# Reshaping a nanobody against a bacterial NifU family protein

An aspartate sits on a helix of this bacterial NifU family protein, offering a charged hydrogen-bond partner beside a patch rich in leucine and other greasy side chains. That patch is the site for the nanobody followed here.

Target sequence: MSASPTVLRAIDRALDRIREGLAPDGFELRVERVTDEGIVELVLQALPDACLDCLVPDQLLDAMLRQAIAPVYPALREVRLEKRLPEEGR

Starting nanobody: QVQLVESGGGLVQPGGSLRLSCAASGFTISKHAMTWVRQAPGKGPEWIAVIMSGFVFNRTDSTKGRFTISRDNAKNTLYLQMTSLKPEDTALYYCAKLSYRDDDFDYRGPGTQVTVSS

Structure prediction before any mutation:
């Protein structure tokens, strides 16, 4: 089952600075779901003009997301990030 | 060729401050994510801060707000302002150009040593 709407909004607000940092490079970040097991499921959506080379490596992005979420969600166990990027050559 | 050269390290007493510089050539730093990383003796690399398109994300657990990344695009130079230095901050500090496609840093400099000791 999912965490409460209040928890979802707190996590979403905690990501505001990262979301603002990604937007100029053409990325949107949203919270898809927060599970009762402490899993925060996020979607990173690339817009058509996104700068793929501007994005940080996965390991660092995970660390940034965990650092932002943990203070407002102490039960955090895992961040799962689904990246929706255009495939090269398609 | 991409080149990053760090400077500004040295021996400093606890509580002191240093400003590290990272001069970049061969690319435009404002068009890439950049980071400062440190590596203490016997430990793996530890990221300190990231700067992207005018956005700064500082690590908080180990540095507790004492370190600030910035850049001067006109000089193509990245900075790390360090304050309230502690002995545990002793490390080799290097800057790196980040790439989404690499698990490792795309390019890094040789680093500058910071030693915090009485």
């Amino acid at each position: 089952m999912s965490a409460s709407p209040t928890v979802l909004r707190a996590i979403d607000r905690a990501l505001d600075r990262i979301r603002e940092g990604l937007a100029p490079d053409g990325f949107e970040l949203r919270v898809e779901r927060v599970t009762d097991e402490g899993i925060v499921e996020l979607v990173l959506q690339a817009l058509p003009d996104a700068c793929l080379d501007c994005l940080v490596p996965d390991q660092l992005l995970d660390a940034m997301l965990r650092q932002a979420i943990a203070p407002v969600y102490p039960a955090l166990r895992e961040v799962r990030l689904e990246k929706r990027l255009p495939e090269e050559g398609r | 060729q991409v080149q990053l050269v760090e400077s500004g390290g040295g021996l400093v007493q606890p509580g002191g401050s240093l400003r590290l510089s990272c001069a970049a050539s061969g690319f435009t730093i404002s068009k890439h994510a950049m980071t400062w990383v440190r590596q203490a003796p016997g430990k793996g690399p530890e990221w300190i801060a990231v700067i992207m398109s005018g956005f700064v994300f500082n690590r908080t657990d180990s540095t507790k707000g004492r370190f600030t990344i910035s850049r001067d695009n006109a000089k193509n130079t990245l900075y790390l302002q360090m304050t309230s230095l502690k002995p545990e901050d002793t490390a080799l500090y290097y800057c790196a150009k980040l790439s989404y496609r690499d698990d490792d840093f795309d390019y890094r400099g040789p680093g500058t040593q910071v030693t915090v000791s009485s």

The aspartate is target D25, with each chain numbered sequentially rather than by an antibody scheme. Each candidate is made from, and compared with, the current lead, meaning the best design so far. All structures and changes in binding here are computed predictions, not laboratory measurements.

## V56Y + L98Q

Binder V56 in CDR2 grazes target R17, while L98 in CDR3 rests on target V56 and P57. Changing them to tyrosine and glutamine is predicted to be tolerated, and the current lead stays. Q98 keeps only the proline contact, and binder R101 loses its salt bridge to target E88, which suggests that the bridge is dispensable.

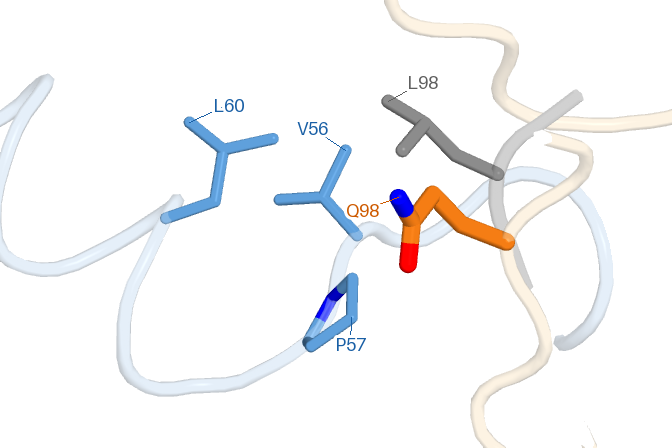
L98Q beside target V56, P57 and L60, with the old side chain gray, the new one orange and target residues blue. Dashes in these pictures mark polar contacts in a single prediction; the discussion ignores those that don't recur across predictions.

## A33L + R59Y

Binder A33 in CDR1 lightly touches target C54 and V56, and R59 in CDR2 brushes target Q67. With leucine and tyrosine there, the candidate ranks far worse and has no reliable docked position. Leucine may be too bulky so close to the target, though either substitution could be responsible.

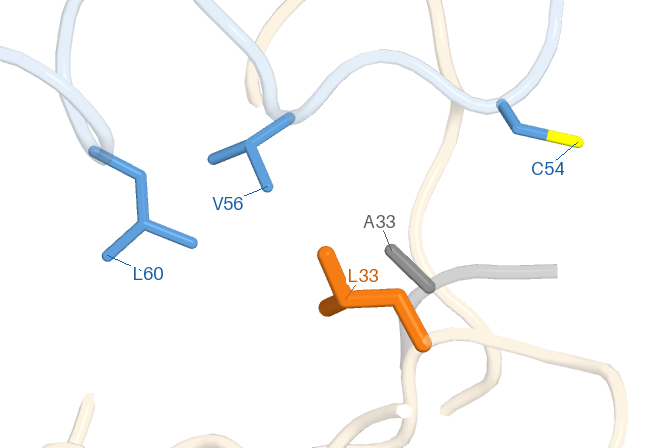
A33L beside target C54, V56 and L60.

## V56P

Proline replaces binder V56, which only skims target R17. Predicted binding is essentially unchanged, so the substitution is not kept. The glancing contact persists, and the loop apparently accepts proline's restricted backbone.

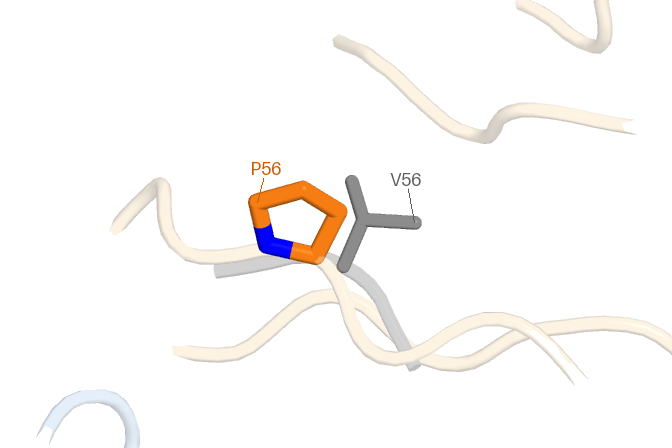
V56P, with no target residue near enough to draw.

## A33Y + S53Y

Tyrosines replace binder A33, next to target C54 and V56, and S53 in CDR2, which hydrogen-bonds to target D25. By the model, this candidate is far less likely to bind. No convincing complex emerges, perhaps because rings cannot fit where small side chains sit.

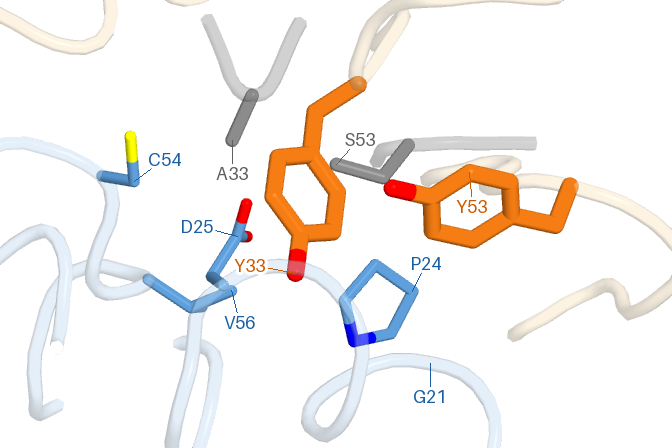
A33Y + S53Y among target G21, P24, D25, C54 and V56.

## I29F + G54S

Neither binder I29 in CDR1 nor G54 in CDR2 touches the target consistently. Substituting phenylalanine and serine is predicted to be advantageous, and this becomes the current lead. S54 hydrogen-bonds to the backbone of target G21, a plausible source of the gain. F29 makes no lasting target contact but could help shape its loop.

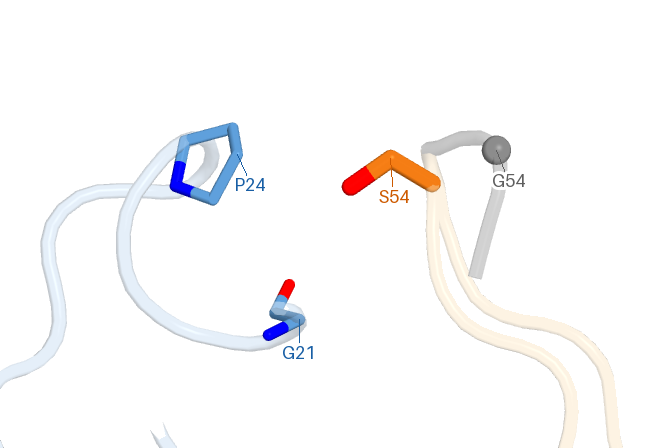
G54S beside target G21 and P24.

## L98I + Y100Q

In CDR3, L98 lies against target P57, and Y100 against target L55 and L85. Isoleucine and glutamine in their places make predicted binding weaker. I98 reaches target V56 as well, while Q100 hydrogen-bonds to the backbone of target L55 and V56 but leaves L85. Those polar bonds may not repay the loss of an aromatic ring among leucines.

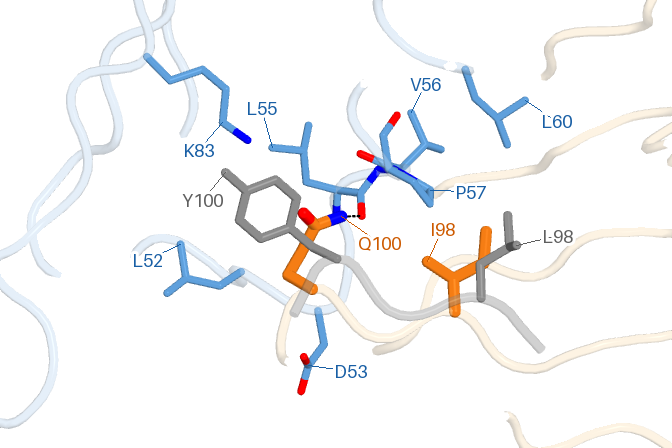
L98I + Y100Q near target L55, V56, P57 and L60.

## F57M

Binder F57 in CDR2, which sits against target A63, M64 and Q67, becomes methionine. The candidate ranks about the same and is not adopted. M57 contacts target I18, M64 and Q67, so a flexible hydrophobic chain seems able to stand in for the ring. Binder S53 also loses its hydrogen bond to target D25 without an evident net cost.

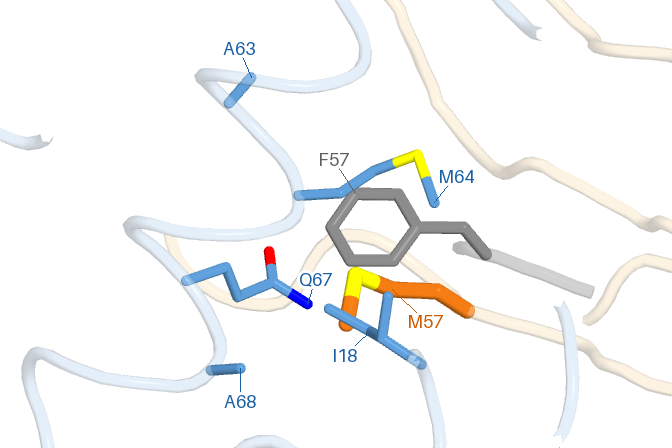
F57M among target I18, A63, M64 and Q67.

## F55Y + D106E

Binder F55 in CDR2 covers target R17, I18, G21 and M64, whereas D106 in CDR3 has no stable target partner. Tyrosine and glutamate leave predicted binding about level, and the current lead stands. Y55 keeps those contacts except G21, and E106 stays off the interface, as might be expected of conservative changes.

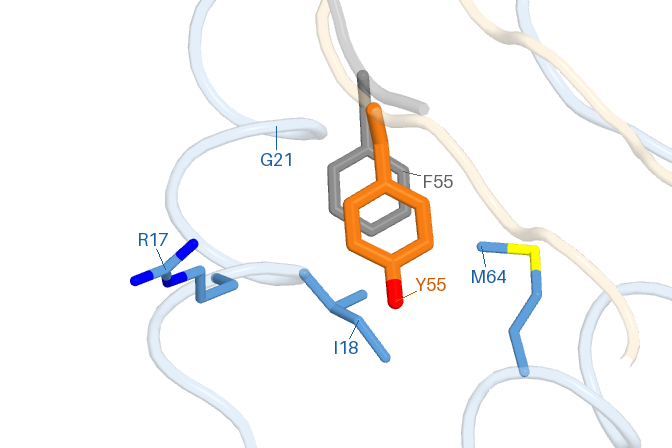
F55Y against target R17, I18, G21 and M64.

## N58F + Y100N

Phenylalanine replaces N58 in CDR2, which makes a backbone hydrogen bond with target Q67, and asparagine replaces binder Y100 on target L55 and L85. The pair is predicted to be severely damaging, with no dependable binding arrangement. Losing the tyrosine's packing is a plausible cause, but N58F may contribute.

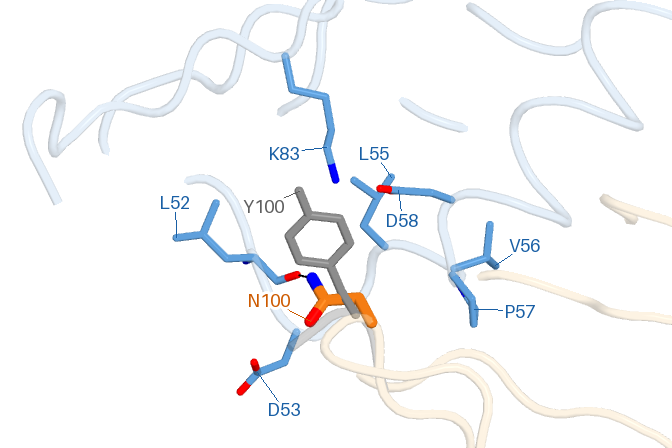
Y100N near target L52, L55, P57 and K83.

## S53D + R101A

Binder S53, the partner of target D25, becomes aspartate, and R101 in CDR3, now without a steady contact, becomes alanine. Predicted binding is much weaker, and the model cannot place the nanobody with confidence. Repulsion between the new carboxylate and target D25 is a likely reason, although the substitutions are not separated.

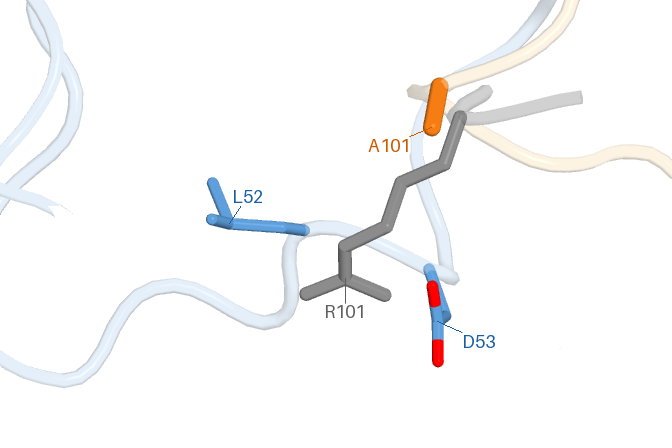
R101A near target L52 and D53.

## S99D

Binder S99 in CDR3 just reaches target L55 and P57. With aspartate there, the candidate ranks better and becomes the current lead. D99 touches the same residues just as lightly, while binder L98 regains target V56 and binder F55 leaves target M64. The gain belongs to this substitution, but the contacts do not clearly explain it.

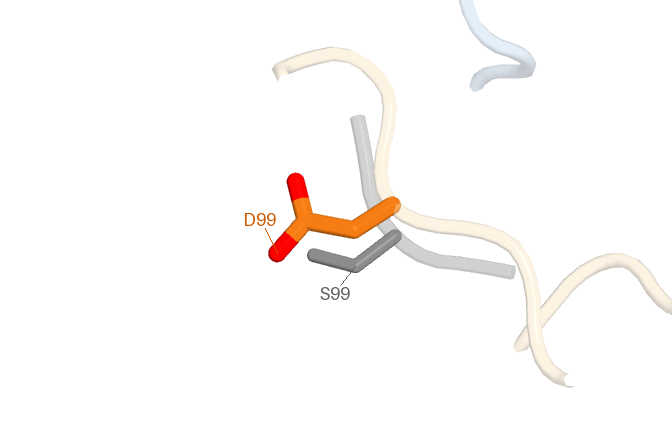
S99D, with no target residue within drawing distance.

## F55W + D99L

Tryptophan replaces binder F55 on target R17, I18 and G21, and leucine replaces binder D99 at the fringe of target L55 and P57. The result ranks far worse. W55 adds target M64 and L99 makes only faint contacts, while binder M52 and Y100 lose target L22 and L52, respectively. The extra bulk may displace neighbours, or the aspartate may be missed.

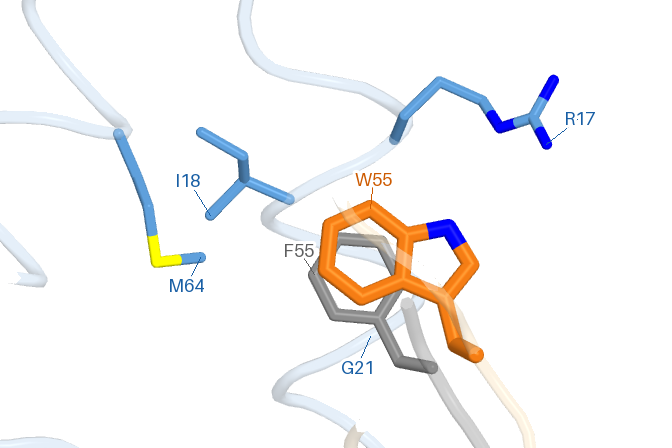
F55W against target R17, I18, G21 and M64.

## H32Y + F55Y

Binder H32 in CDR1 leans on target D53, and binder F55 on target R17, I18 and G21. Making both tyrosine is predicted to be tolerated, with no change of lead. Y32 hydrogen-bonds to target D53, binder K31 forms a salt bridge with it, and Y55 trades target G21 for M64. The new polar bonds may merely replace bonds to water.

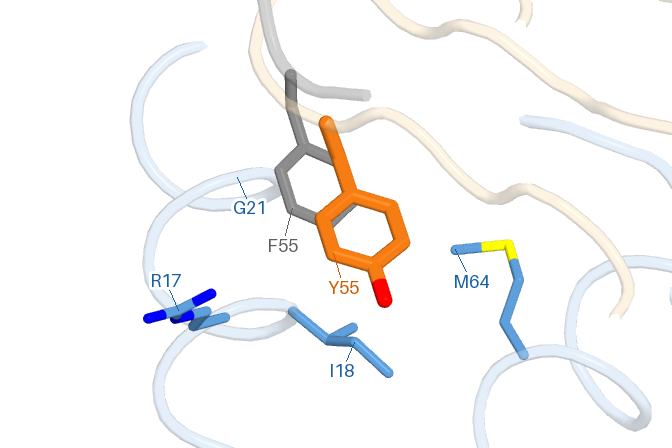
F55Y beside target R17, I18, G21 and M64.

## V56P + D103T

Proline replaces binder V56, now clear of the target. Threonine replaces D103 in CDR3, which rests on target Q59 and hydrogen-bonds to its backbone. This candidate is more likely to bind, by the model, and takes over as the current lead.

T103 keeps the packing without the hydrogen bond. CDR1 also engages more closely: K31 meets target C51, and A33 contacts target C54 and bonds backbone to backbone with target D53. V56P alone is neutral in the starting design, which points toward D103T, although the two may cooperate here.

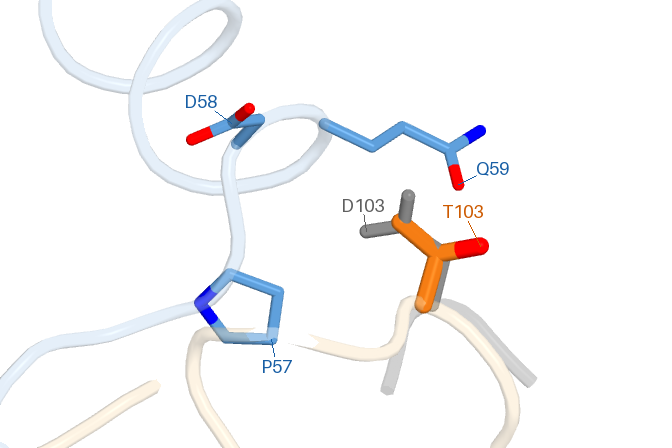
D103T beside target P57, D58 and Q59.

## M52I + L98F

Binder M52 in CDR2 nestles among target L22, D25, F27, C54 and L55, while binder L98 sits on target P57 and L60. Isoleucine and phenylalanine in their places are predicted to be highly damaging, and no trustworthy complex forms. Branched isoleucine may fail to follow methionine into its pocket, or the ring may crowd the interface.

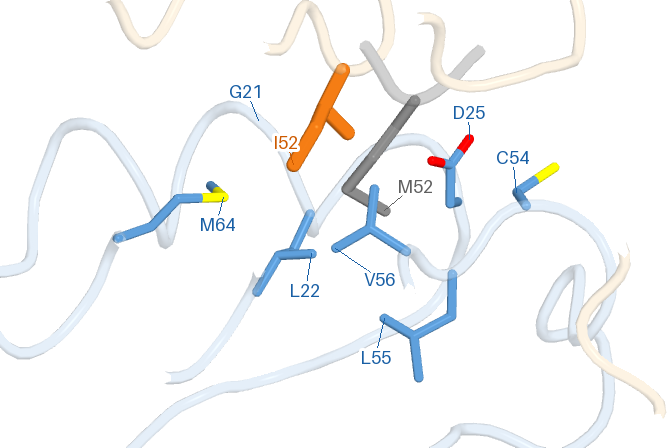
M52I among target L22, D25, C54 and L55.

## R59H

Histidine replaces binder R59, which has only a glancing contact with target Q67. The candidate ranks worse. H59 settles on target L60, but binder W47, V50 and A33 lose target A63, M64 and V56, respectively. The new contact seems to come at the expense of established hydrophobic packing.

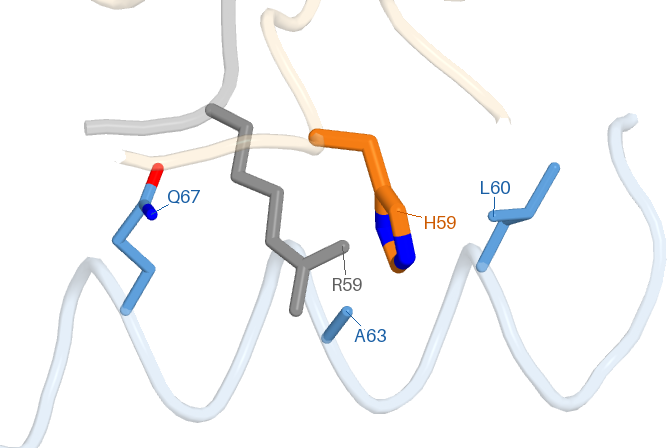
R59H near target L60, A63 and Q67.

## H32Y + L98A

Binder H32, against target D53, becomes tyrosine, and binder L98, on target P57 and L60, shrinks to alanine. Predicted binding is far weaker. Y32 keeps its contact, but A98 hardly reaches the target and binder A33 loses its backbone bond. Since H32Y is tolerated in another pairing, a gap left by the leucine is the likelier cause.

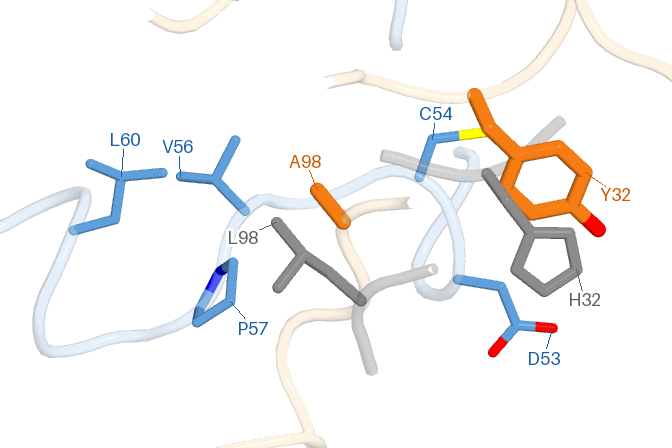
H32Y + L98A near target D53, C54, V56, P57 and L60.

## S53A + Y100H

Alanine removes the binder S53 hydroxyl that bonds to target D25, and histidine replaces binder Y100 among target L52, L55 and L85. By the model, binding becomes much less likely. Both new residues make only marginal contact, and CDR1 loosens from target D53 and C54. Either loss could drive the decline.

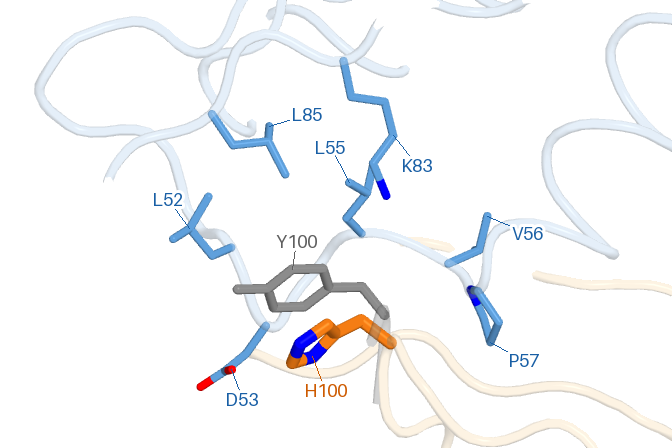
Y100H near target L52, L55, P57 and L85.

## H32Y + D99T

Tyrosine replaces binder H32 on target D53, and threonine replaces binder D99, which grazes target P57. This candidate ranks far worse. Y32 shifts to target C54, T99 moves against target D53, and binder A33 loses its backbone bond. Both candidates that remove D99 fare badly, hinting that it supports the loop arrangement, though each carries another substitution.

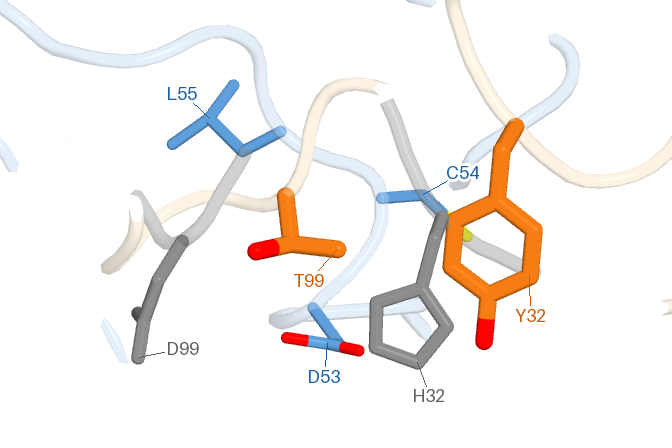
H32Y + D99T beside target D53, C54 and L55.

## I29F + G54S + V56P + S99D + D103T

The best design overall carries these substitutions. It ranks far better than the start, and its interface is predicted with confidence.

Final nanobody: QVQLVESGGGLVQPGGSLRLSCAASGFTFSKHAMTWVRQAPGKGPEWIAVIMSSFPFNRTDSTKGRFTISRDNAKNTLYLQMTSLKPEDTALYYCAKLDYRDTDFDYRGPGTQVTVSS

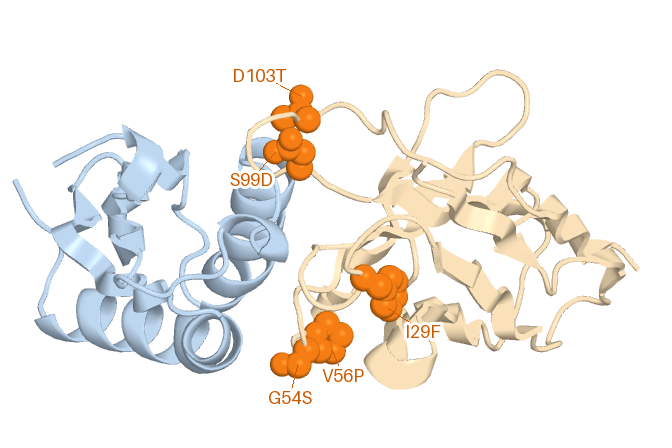
The final complex, with the target pale blue, the binder pale orange and side chains that differ from the start as orange spheres.

## What this target wants from a binder

The predictions favor a broad hydrophobic contact. In CDR2, flexible M52 fills the pocket by target L22 and F27. Binder position 55 accepts phenylalanine or tyrosine against target R17 and I18, and position 57 accepts phenylalanine or methionine by target M64. Binder W47, V50 and L98 gather around target L60, while binder Y100 lays its ring among target L52, L55 and L85.

Polar contacts border this core, with binder S53 bonding to target D25, binder N58 and T60 to target Q67, and the backbone of binder A33 to target D53. The model also favors aspartate at binder position 99 and, less certainly because they arrive in pairs, serine at 54 and threonine at 103.

The predictions disfavor histidine at binder position 59. On the evidence of paired substitutions, they also argue against bulk at 33, replacing M52, S53 or D99, alanine or phenylalanine at 98, and smaller polar residues at 100.